# Fitting a helical minibinder to an Ig-like domain-containing protein

A surface that mixes greasy side chains with charged ones poses a chemical problem: a binder must cover the nonpolar parts without stranding polar groups away from water. Here that surface belongs to an Ig-like domain-containing protein from Cypriniformes, and the binder is a helical minibinder of 69 residues. All structures and binding outcomes below are computed, and none has been measured.

Target sequence: YVGISGVDVTQVFCSSGENVLLPCNNALSGCTSTTWNYIYNRPSETVELIVGGIKKIYTETHERLSLDSDCSLNIKKVTKEDRGFYTCRQYVNGQLQGTDAQVFLHVLHVSSSSSQSEIRSGSSVTLSCQLYYDLVSCVSLVRYEGLELIWVNQAGVNLQTDSRFQISFSSEQCLSSLTTTLLNEDHNREWRCQVKHRNQLKTSATYTVKYQTPTETKTPSPVTISKSPAAPTQPGT

Starting binder: NEEEMEEMQEKNKELLEKLDEKADGLSEETKEQVMALIIGAFFFFRFGASEKNIKQAKEILEEMEEILQ

Co-folded model of the target and the binder:
Amino acid sequence: YVGISGVDVTQVFCSSGENVLLPCNNALSGCTSTTWNYIYNRPSETVELIVGGIKKIYTETHERLSLDSDCSLNIKKVTKEDRGFYTCRQYVNGQLQGTDAQVFLHVLHVSSSSSQSEIRSGSSVTLSCQLYYDLVSCVSLVRYEGLELIWVNQAGVNLQTDSRFQISFSSEQCLSSLTTTLLNEDHNREWRCQVKHRNQLKTSATYTVKYQTPTETKTPSPVTISKSPAAPTQPGT
Amino acid sequence: NEEEMEEMQEKNKELLEKLDEKADGLSEETKEQVMALIIGAFFFFRFGASEKNIKQAKEILEEMEEILQ
């Protein structure tokens, strides 16, 4: 790989709700020299997350951020709003040292377009697996980064070839849809959407089918996206 | 200079279209290089025209042209 004009970008993929580590590949000894920025639309709209190794005090995001010992940025419980462009920059005695380390964070999110009452045997359900990105187009991610969104069952078998499932991909939204008619035996089944990047699995988001039973009325539950077994997502019906 | 930036944006669009036509034939190493160039170009075009950004954008476009050759 031959770099150009100081552009050195790391692609990071994670699923919403996970913790993620953004590498500071230009870190020096100790993190007192380290500044992390999140770049909103324009340079004048850059948000300083860490300055001189110290978190800036802002509302929600502040509580989810930390530095690791190698000055990488740890973001807990990632949301789709965390996607985008981050820089790690070094200052010593007020002087910029070297070039920035740049990180592009992509966030995978799985949701159901069906209401909880529609999650029952005999009904049709549509799941959406969307990659949230910024700056470059989804077409570019597919063509040049080898991005693939695939749906698999619990055993890791690709659902594309299973006649029960209708799967489509929209490059406009970077979204893979899975539609199927639910069966009695689908209760508690897991279907996973996976991001592959250059043929390597990078992240996986799980949807668990939960039917609401007449005796479990106290948890009218949300669409569940979790690696944990069924919480708090509870696992819908 | 806004006129110069607009010319480079149009050239960038033309180069990307040509690269997209060749995408399946590029090695994985070259695809990584193309993606770095795409990100660099969008970064400079998104964040406006300074003399430094214009110079860097020109270098990015020149490298895209070399890949097409």

Each trial makes substitutions in the parent sequence, meaning the best binder so far, and is judged against it.

## Ala23Ile + Glu29Asn

Does Ala23Ile + Glu29Asn reduce affinity? These residues sit in binder helices 1 and 2, with unknown contacts because the starting binder cannot be placed reliably on the target. Yes, predicted affinity falls. The variant's placement is also uncertain, so contacts cannot explain the loss.

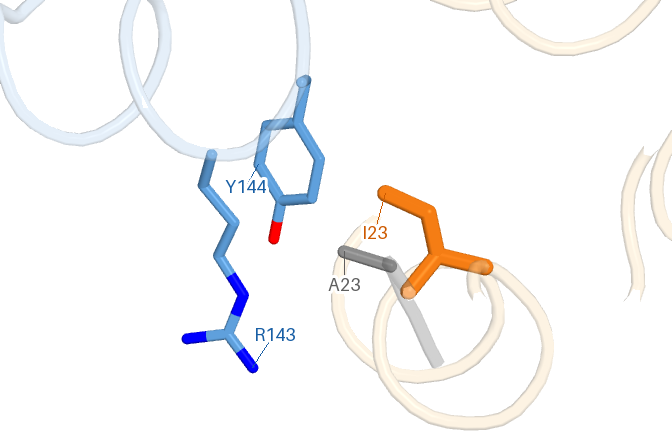
Ala23Ile is shown near target Arg143 and Tyr144, with the old side chain gray, the new one orange and target residues blue. Throughout, dashed lines are the polar contacts of just the one model drawn; the text goes by what most predictions agree on, which may be fewer bonds.

## Leu37Val

What is the verdict on Leu37Val, which shortens a helix 2 side chain whose partners are unknown? The prediction is unfavorable: weaker binding. No dependable pose emerges. Valine suits helices less well than leucine, which may contribute.

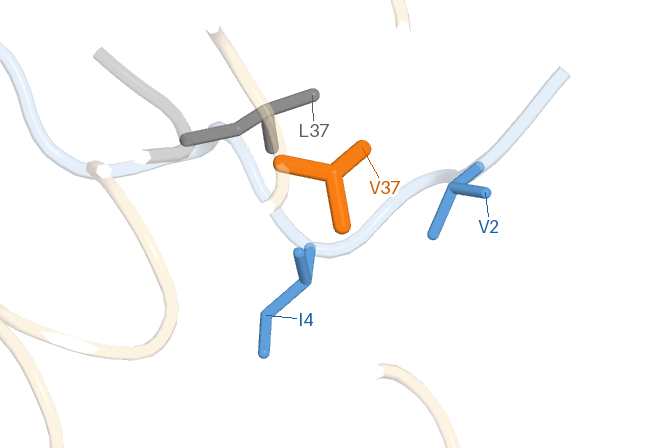
Leu37Val is shown with target Val2 and Ile4.

## Glu29Asp

Would you expect Glu29Asp to help? It shortens an acidic helix 2 residue with no established contacts. No, modelled engagement seems unaffected. Asp29 keeps the charge and finds no lasting partner, and the starting binder remains the parent sequence.

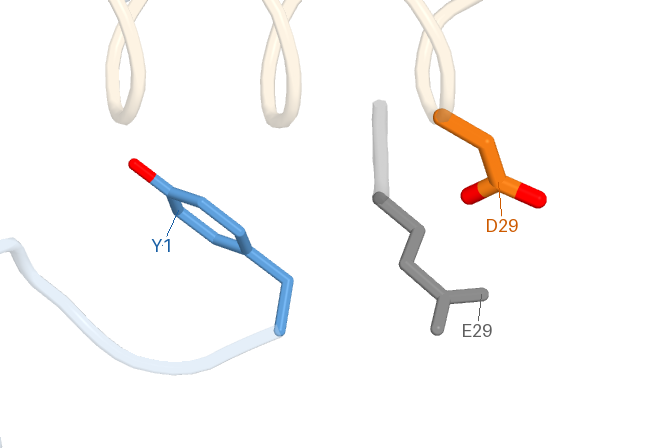
Glu29Asp is shown with target Tyr1.

## Phe47Met

Is Phe47Met bad news for binding? It replaces a helix 2 ring, its contacts unresolved, with a flexible chain. No, it is very good news: predicted binding rises sharply. The binder now has a credible pose, with Met47 against Phe85 on a target strand. Methionine may bend into a space that suits a rigid ring poorly. This variant becomes the parent sequence.

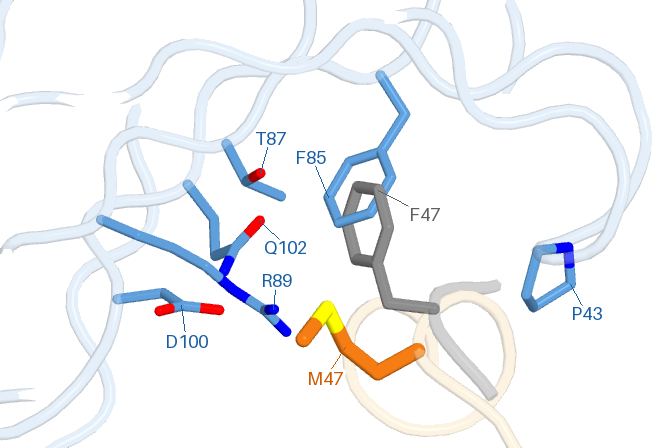
Phe47Met is shown with target Phe85, Thr87, Asp100 and Gln102, the old binder laid onto the new pose.

## Ala23Asp

Is binding better after Ala23Asp, or not? In helix 1, Ala23 grazes Arg143 and Tyr144 on a target helix. Binding is predicted to be worse, even though Asp23 rests against target Arg143 and forms a salt bridge with it. Perhaps the bridge does not repay the cost of stripping water from aspartate and giving up helix-friendly alanine.

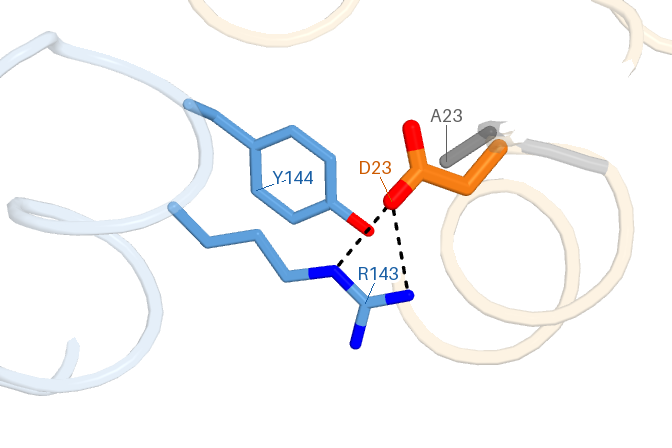
Ala23Asp is shown with target Arg143 and Tyr144.

## Lys31Arg + Met35Arg

How does Lys31Arg + Met35Arg affect recognition? In helix 2, Lys31 lies against target Tyr144, while Met35 contacts target Val136, Tyr144 and Glu145. Modelled recognition suffers badly, and the binder loses its defined placement. A bulky charge may fit poorly where methionine packs, but this trial cannot separate the two substitutions.

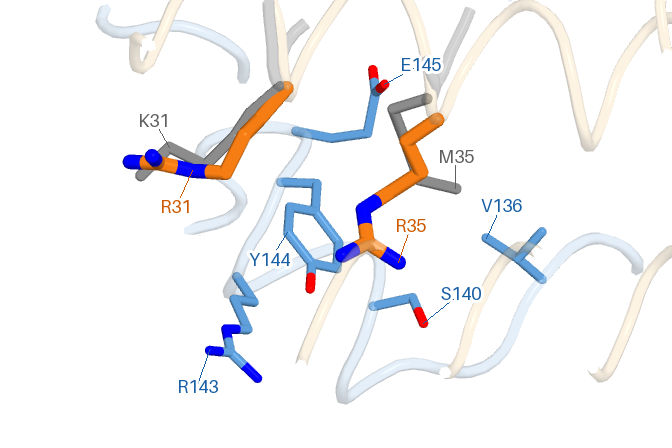
Lys31Arg + Met35Arg is shown with target Val136, Tyr144 and Glu145, the variant laid onto the earlier design's pose.

## Glu7Lys + Phe42Val

Does Glu7Lys + Phe42Val reduce affinity? Glu7 in helix 1 has no regular partner, whereas Phe42 in helix 2 leans on target Phe104 and Leu135. No, the pair raises predicted affinity. Lys7 also lacks a partner, and Val42 only brushes target Leu135 and Val136. Reduced crowding or altered overall charge could help, but neither substitution is tested alone. Both enter the parent sequence.

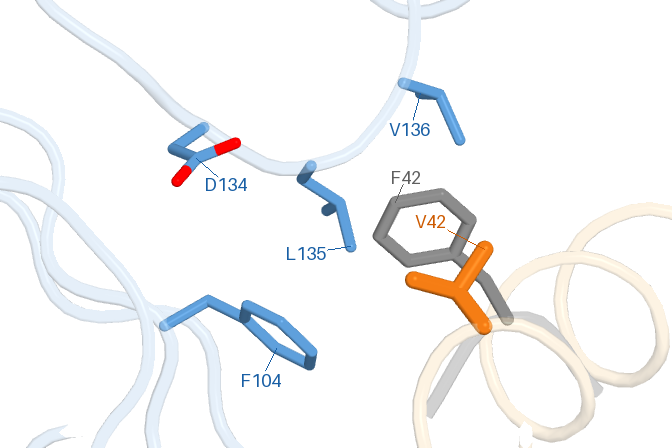
Phe42Val is shown with target Phe104, Leu135 and Val136.

## Ala23Ser + Arg46Tyr

What is the verdict on Ala23Ser + Arg46Tyr? Ala23 lightly touches target Arg143 and Tyr144. Arg46 in helix 2 packs against target Asn41, Phe85 and Asp134, forms a salt bridge with that aspartate, and hydrogen bonds to the target backbone at Asp134 and Leu135. The prediction is very unfavorable: much weaker binding.

Ser23 meets target Tyr144, and Tyr46 contacts only target Pro43. Elsewhere, binder Ile39 trades target Leu135 for Val9 and Phe104, and binder Phe44 leaves target Val7. Losing arginine's polar network is a likely cause, although the serine may share responsibility.

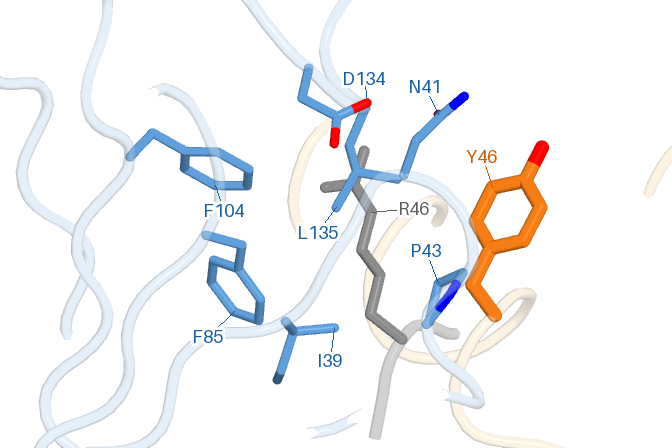
Arg46Tyr is shown with target Asn41, Pro43, Phe85, Asp134 and Leu135.

## Phe43Ala

Would you expect Phe43Ala to help? This helix 2 ring contacts target Val7, Phe85 and Gln102. Yes, it is predicted to help greatly. Ala43 nestles against target strand residues Phe85, Gln102 and Phe104. Binder Ala23, Ile39 and Met47 gain packing against target Tyr144, Val9 and Thr87 respectively, while binder Leu37 leaves target Ile4. Removing the ring plausibly lets the whole helix seat more closely. The parent sequence now includes Ala43.

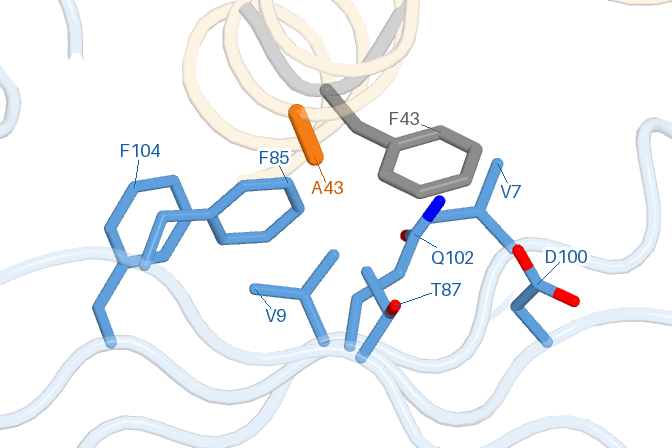
Phe43Ala is shown with target Val7, Phe85, Gln102 and Phe104.

## Lys52Ser

Is binding better after Lys52Ser, or not? Lys52 in helix 3 skims target loop residues Leu96 and Gly98. Predicted binding is about unchanged. Ser52 has no persistent contact, and binder Ile39 slips off target Val9. The lysine's glancing contacts seem to matter little, and the parent sequence stands.

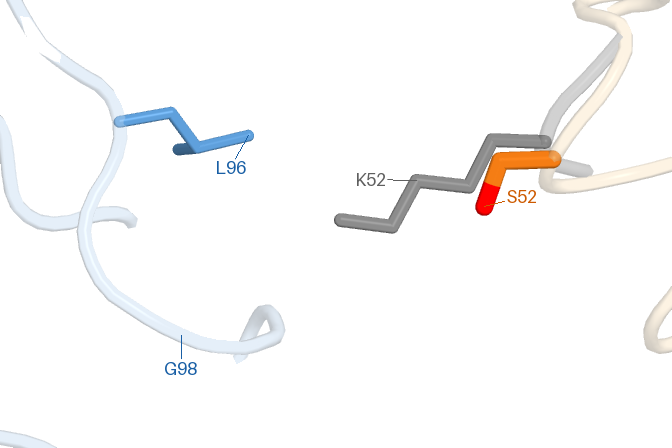
Lys52Ser is shown with target Leu96 and Gly98.

## Asp20Leu

What does Asp20Leu do to recognition? In helix 1, Asp20 forms a salt bridge with target Arg143 and holds target Tyr144 through packing and hydrogen bonds. Computed recognition suffers severely. Leu20 still touches the tyrosine, but the polar links vanish, and binder Leu19, Ala23 and Lys31 all lose that ring. New contacts, including a salt bridge from binder Glu10 to target Arg42, do not compensate. Aspartate probably aligns this part of the binder through bonds that leucine's side chain cannot make.

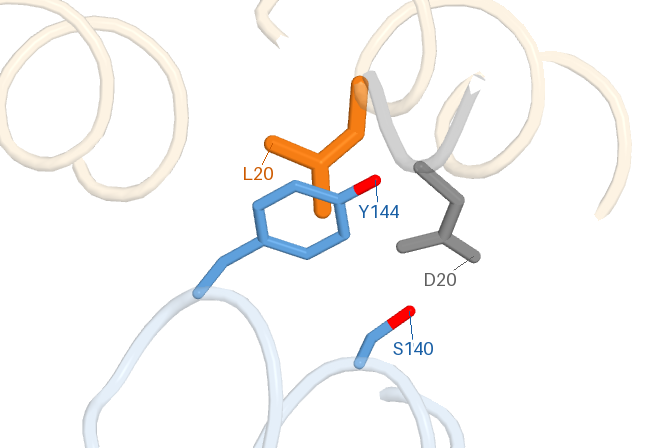
Asp20Leu is shown with target Ser140 and Tyr144, the old binder laid onto the new pose.

## Ile39Leu

Does Ile39Leu reduce affinity? Ile39 in helix 2 sits against target Val9, Leu135 and Glu145. Yes, predicted affinity drops steeply. Leu39 keeps target Val9 but otherwise meets Gln11, Phe104 and Val136. Binder Met35 loses target Val136. Binder Arg46 gains other contacts but loses target Phe85 and its hydrogen bond to the Asp134 backbone. Moving a single branch point appears to disturb the fit along the helix, even with size and greasiness preserved.

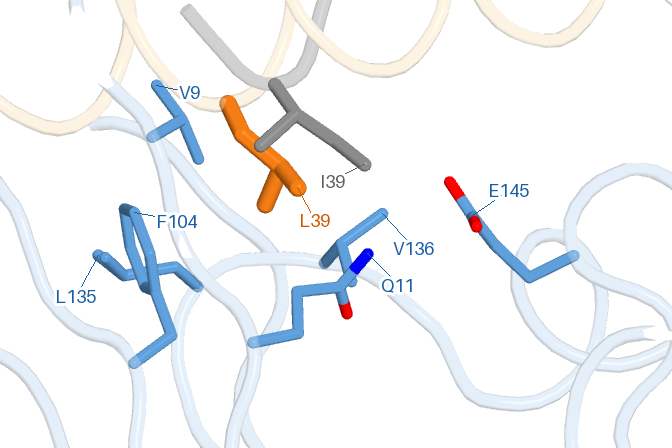
Ile39Leu is shown with target Val9, Gln11, Phe104, Leu135, Val136 and Glu145.

## Gln56Ser

What is the verdict on Gln56Ser, which shortens a helix 3 residue that just reaches target Ser5? The prediction is indifferent: no real change in binding. Ser56 has no consistent partner, suggesting that the faint contact is dispensable. The parent sequence keeps glutamine.

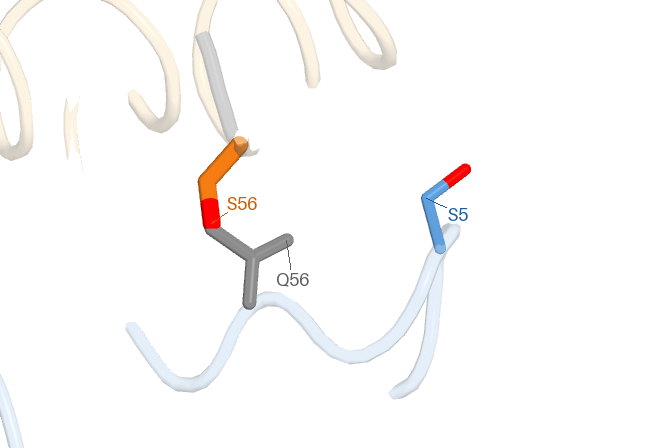
Gln56Ser is shown with target Ser5.

## Ala36Ser

Would you expect Ala36Ser to help? Ala36 in helix 2 makes no sustained target contact. No, predicted engagement seems unaffected. Ser36 grazes target Arg198, binder Leu37 regains target Ile4, and binder Arg46 adds a hydrogen bond to target Asn41. These additions bring no clear benefit, and serine is not carried forward.

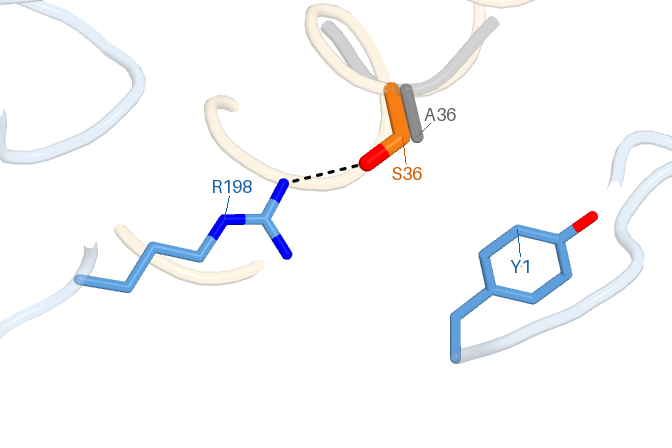
Ala36Ser is shown with target Tyr1 and Arg198.

## Met47Tyr

Is Met47Tyr bad news for binding? Met47 in helix 2 now lies across target Phe85, Thr87, Asp100 and Gln102. Yes, modelled binding suffers. Tyr47 packs against target Ile39, Phe85 and Thr87 and hydrogen bonds to Asp100 and Gln102. However, binder Ala43 loses target Gln102, and binder Ile60 loses target Val7. As with phenylalanine here, a stiff ring may keep the binder from settling.

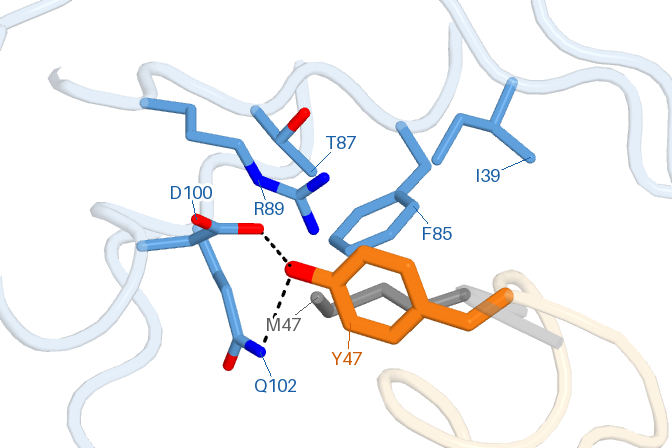
Met47Tyr is shown with target Ile39, Phe85, Thr87, Asp100 and Gln102.

## Glu59Gln

Is binding better after Glu59Gln, or not? It removes a helix 3 charge that has no stable target partner. Computed binding is essentially unchanged. Gln59 also stays free of the target, which probably explains the tolerance, though binder Arg46 gains a hydrogen bond to target Asn41. The parent sequence is retained.

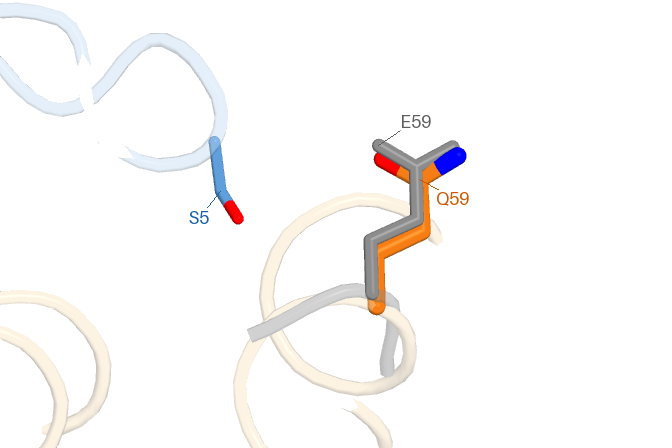
Glu59Gln is shown with target Ser5.

## Glu7Lys + Phe42Val + Phe43Ala + Phe47Met

The best design in the series carries these four substitutions. Its predicted binding is far better than the starting binder's, and its interface is modelled with confidence.

Final sequence: NEEEMEKMQEKNKELLEKLDEKADGLSEETKEQVMALIIGAVAFFRMGASEKNIKQAKEILEEMEEILQ

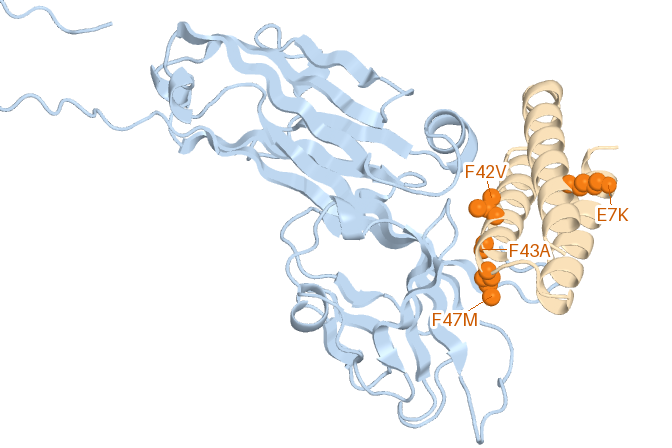
The whole final complex is shown with the target pale blue, the binder pale orange and side chains that differ from the start as orange spheres.

## What this target wants from a binder

Along binder helix 2, the predictions favor close fit over bulk: a small alanine at 43 against target Phe85, Gln102 and Phe104, a flexible methionine at 47 over target Phe85 and Thr87, and isoleucine at 39 against target Val9 and Leu135. Valine at 42 and, in helix 1, lysine at 7 are supported only as a pair.

They also favor polar anchors around this packing. Binder Asp20 holds target Arg143 and Tyr144, while binder Leu19, Ala23, Lys31 and Met35 surround that tyrosine. Binder Arg46 grips the target loop at Asp134 and Leu135, although its contribution is never isolated. Binder Phe44 and Ile60 add nonpolar cover for target Val7. The single substitutions tried at binder positions 29, 36, 52, 56 and 59 make little difference.

The predictions argue against aromatic rings at binder positions 43 and 47, leucine at 20 or 39, aspartate at 23 and, in the starting binder, valine at 37. Paired substitutions also suggest caution with arginines at 31 and 35 and tyrosine at 46. Above all, they favor side chains that leave the rest of the interface well seated, even over ones that add a salt bridge or hydrogen bond.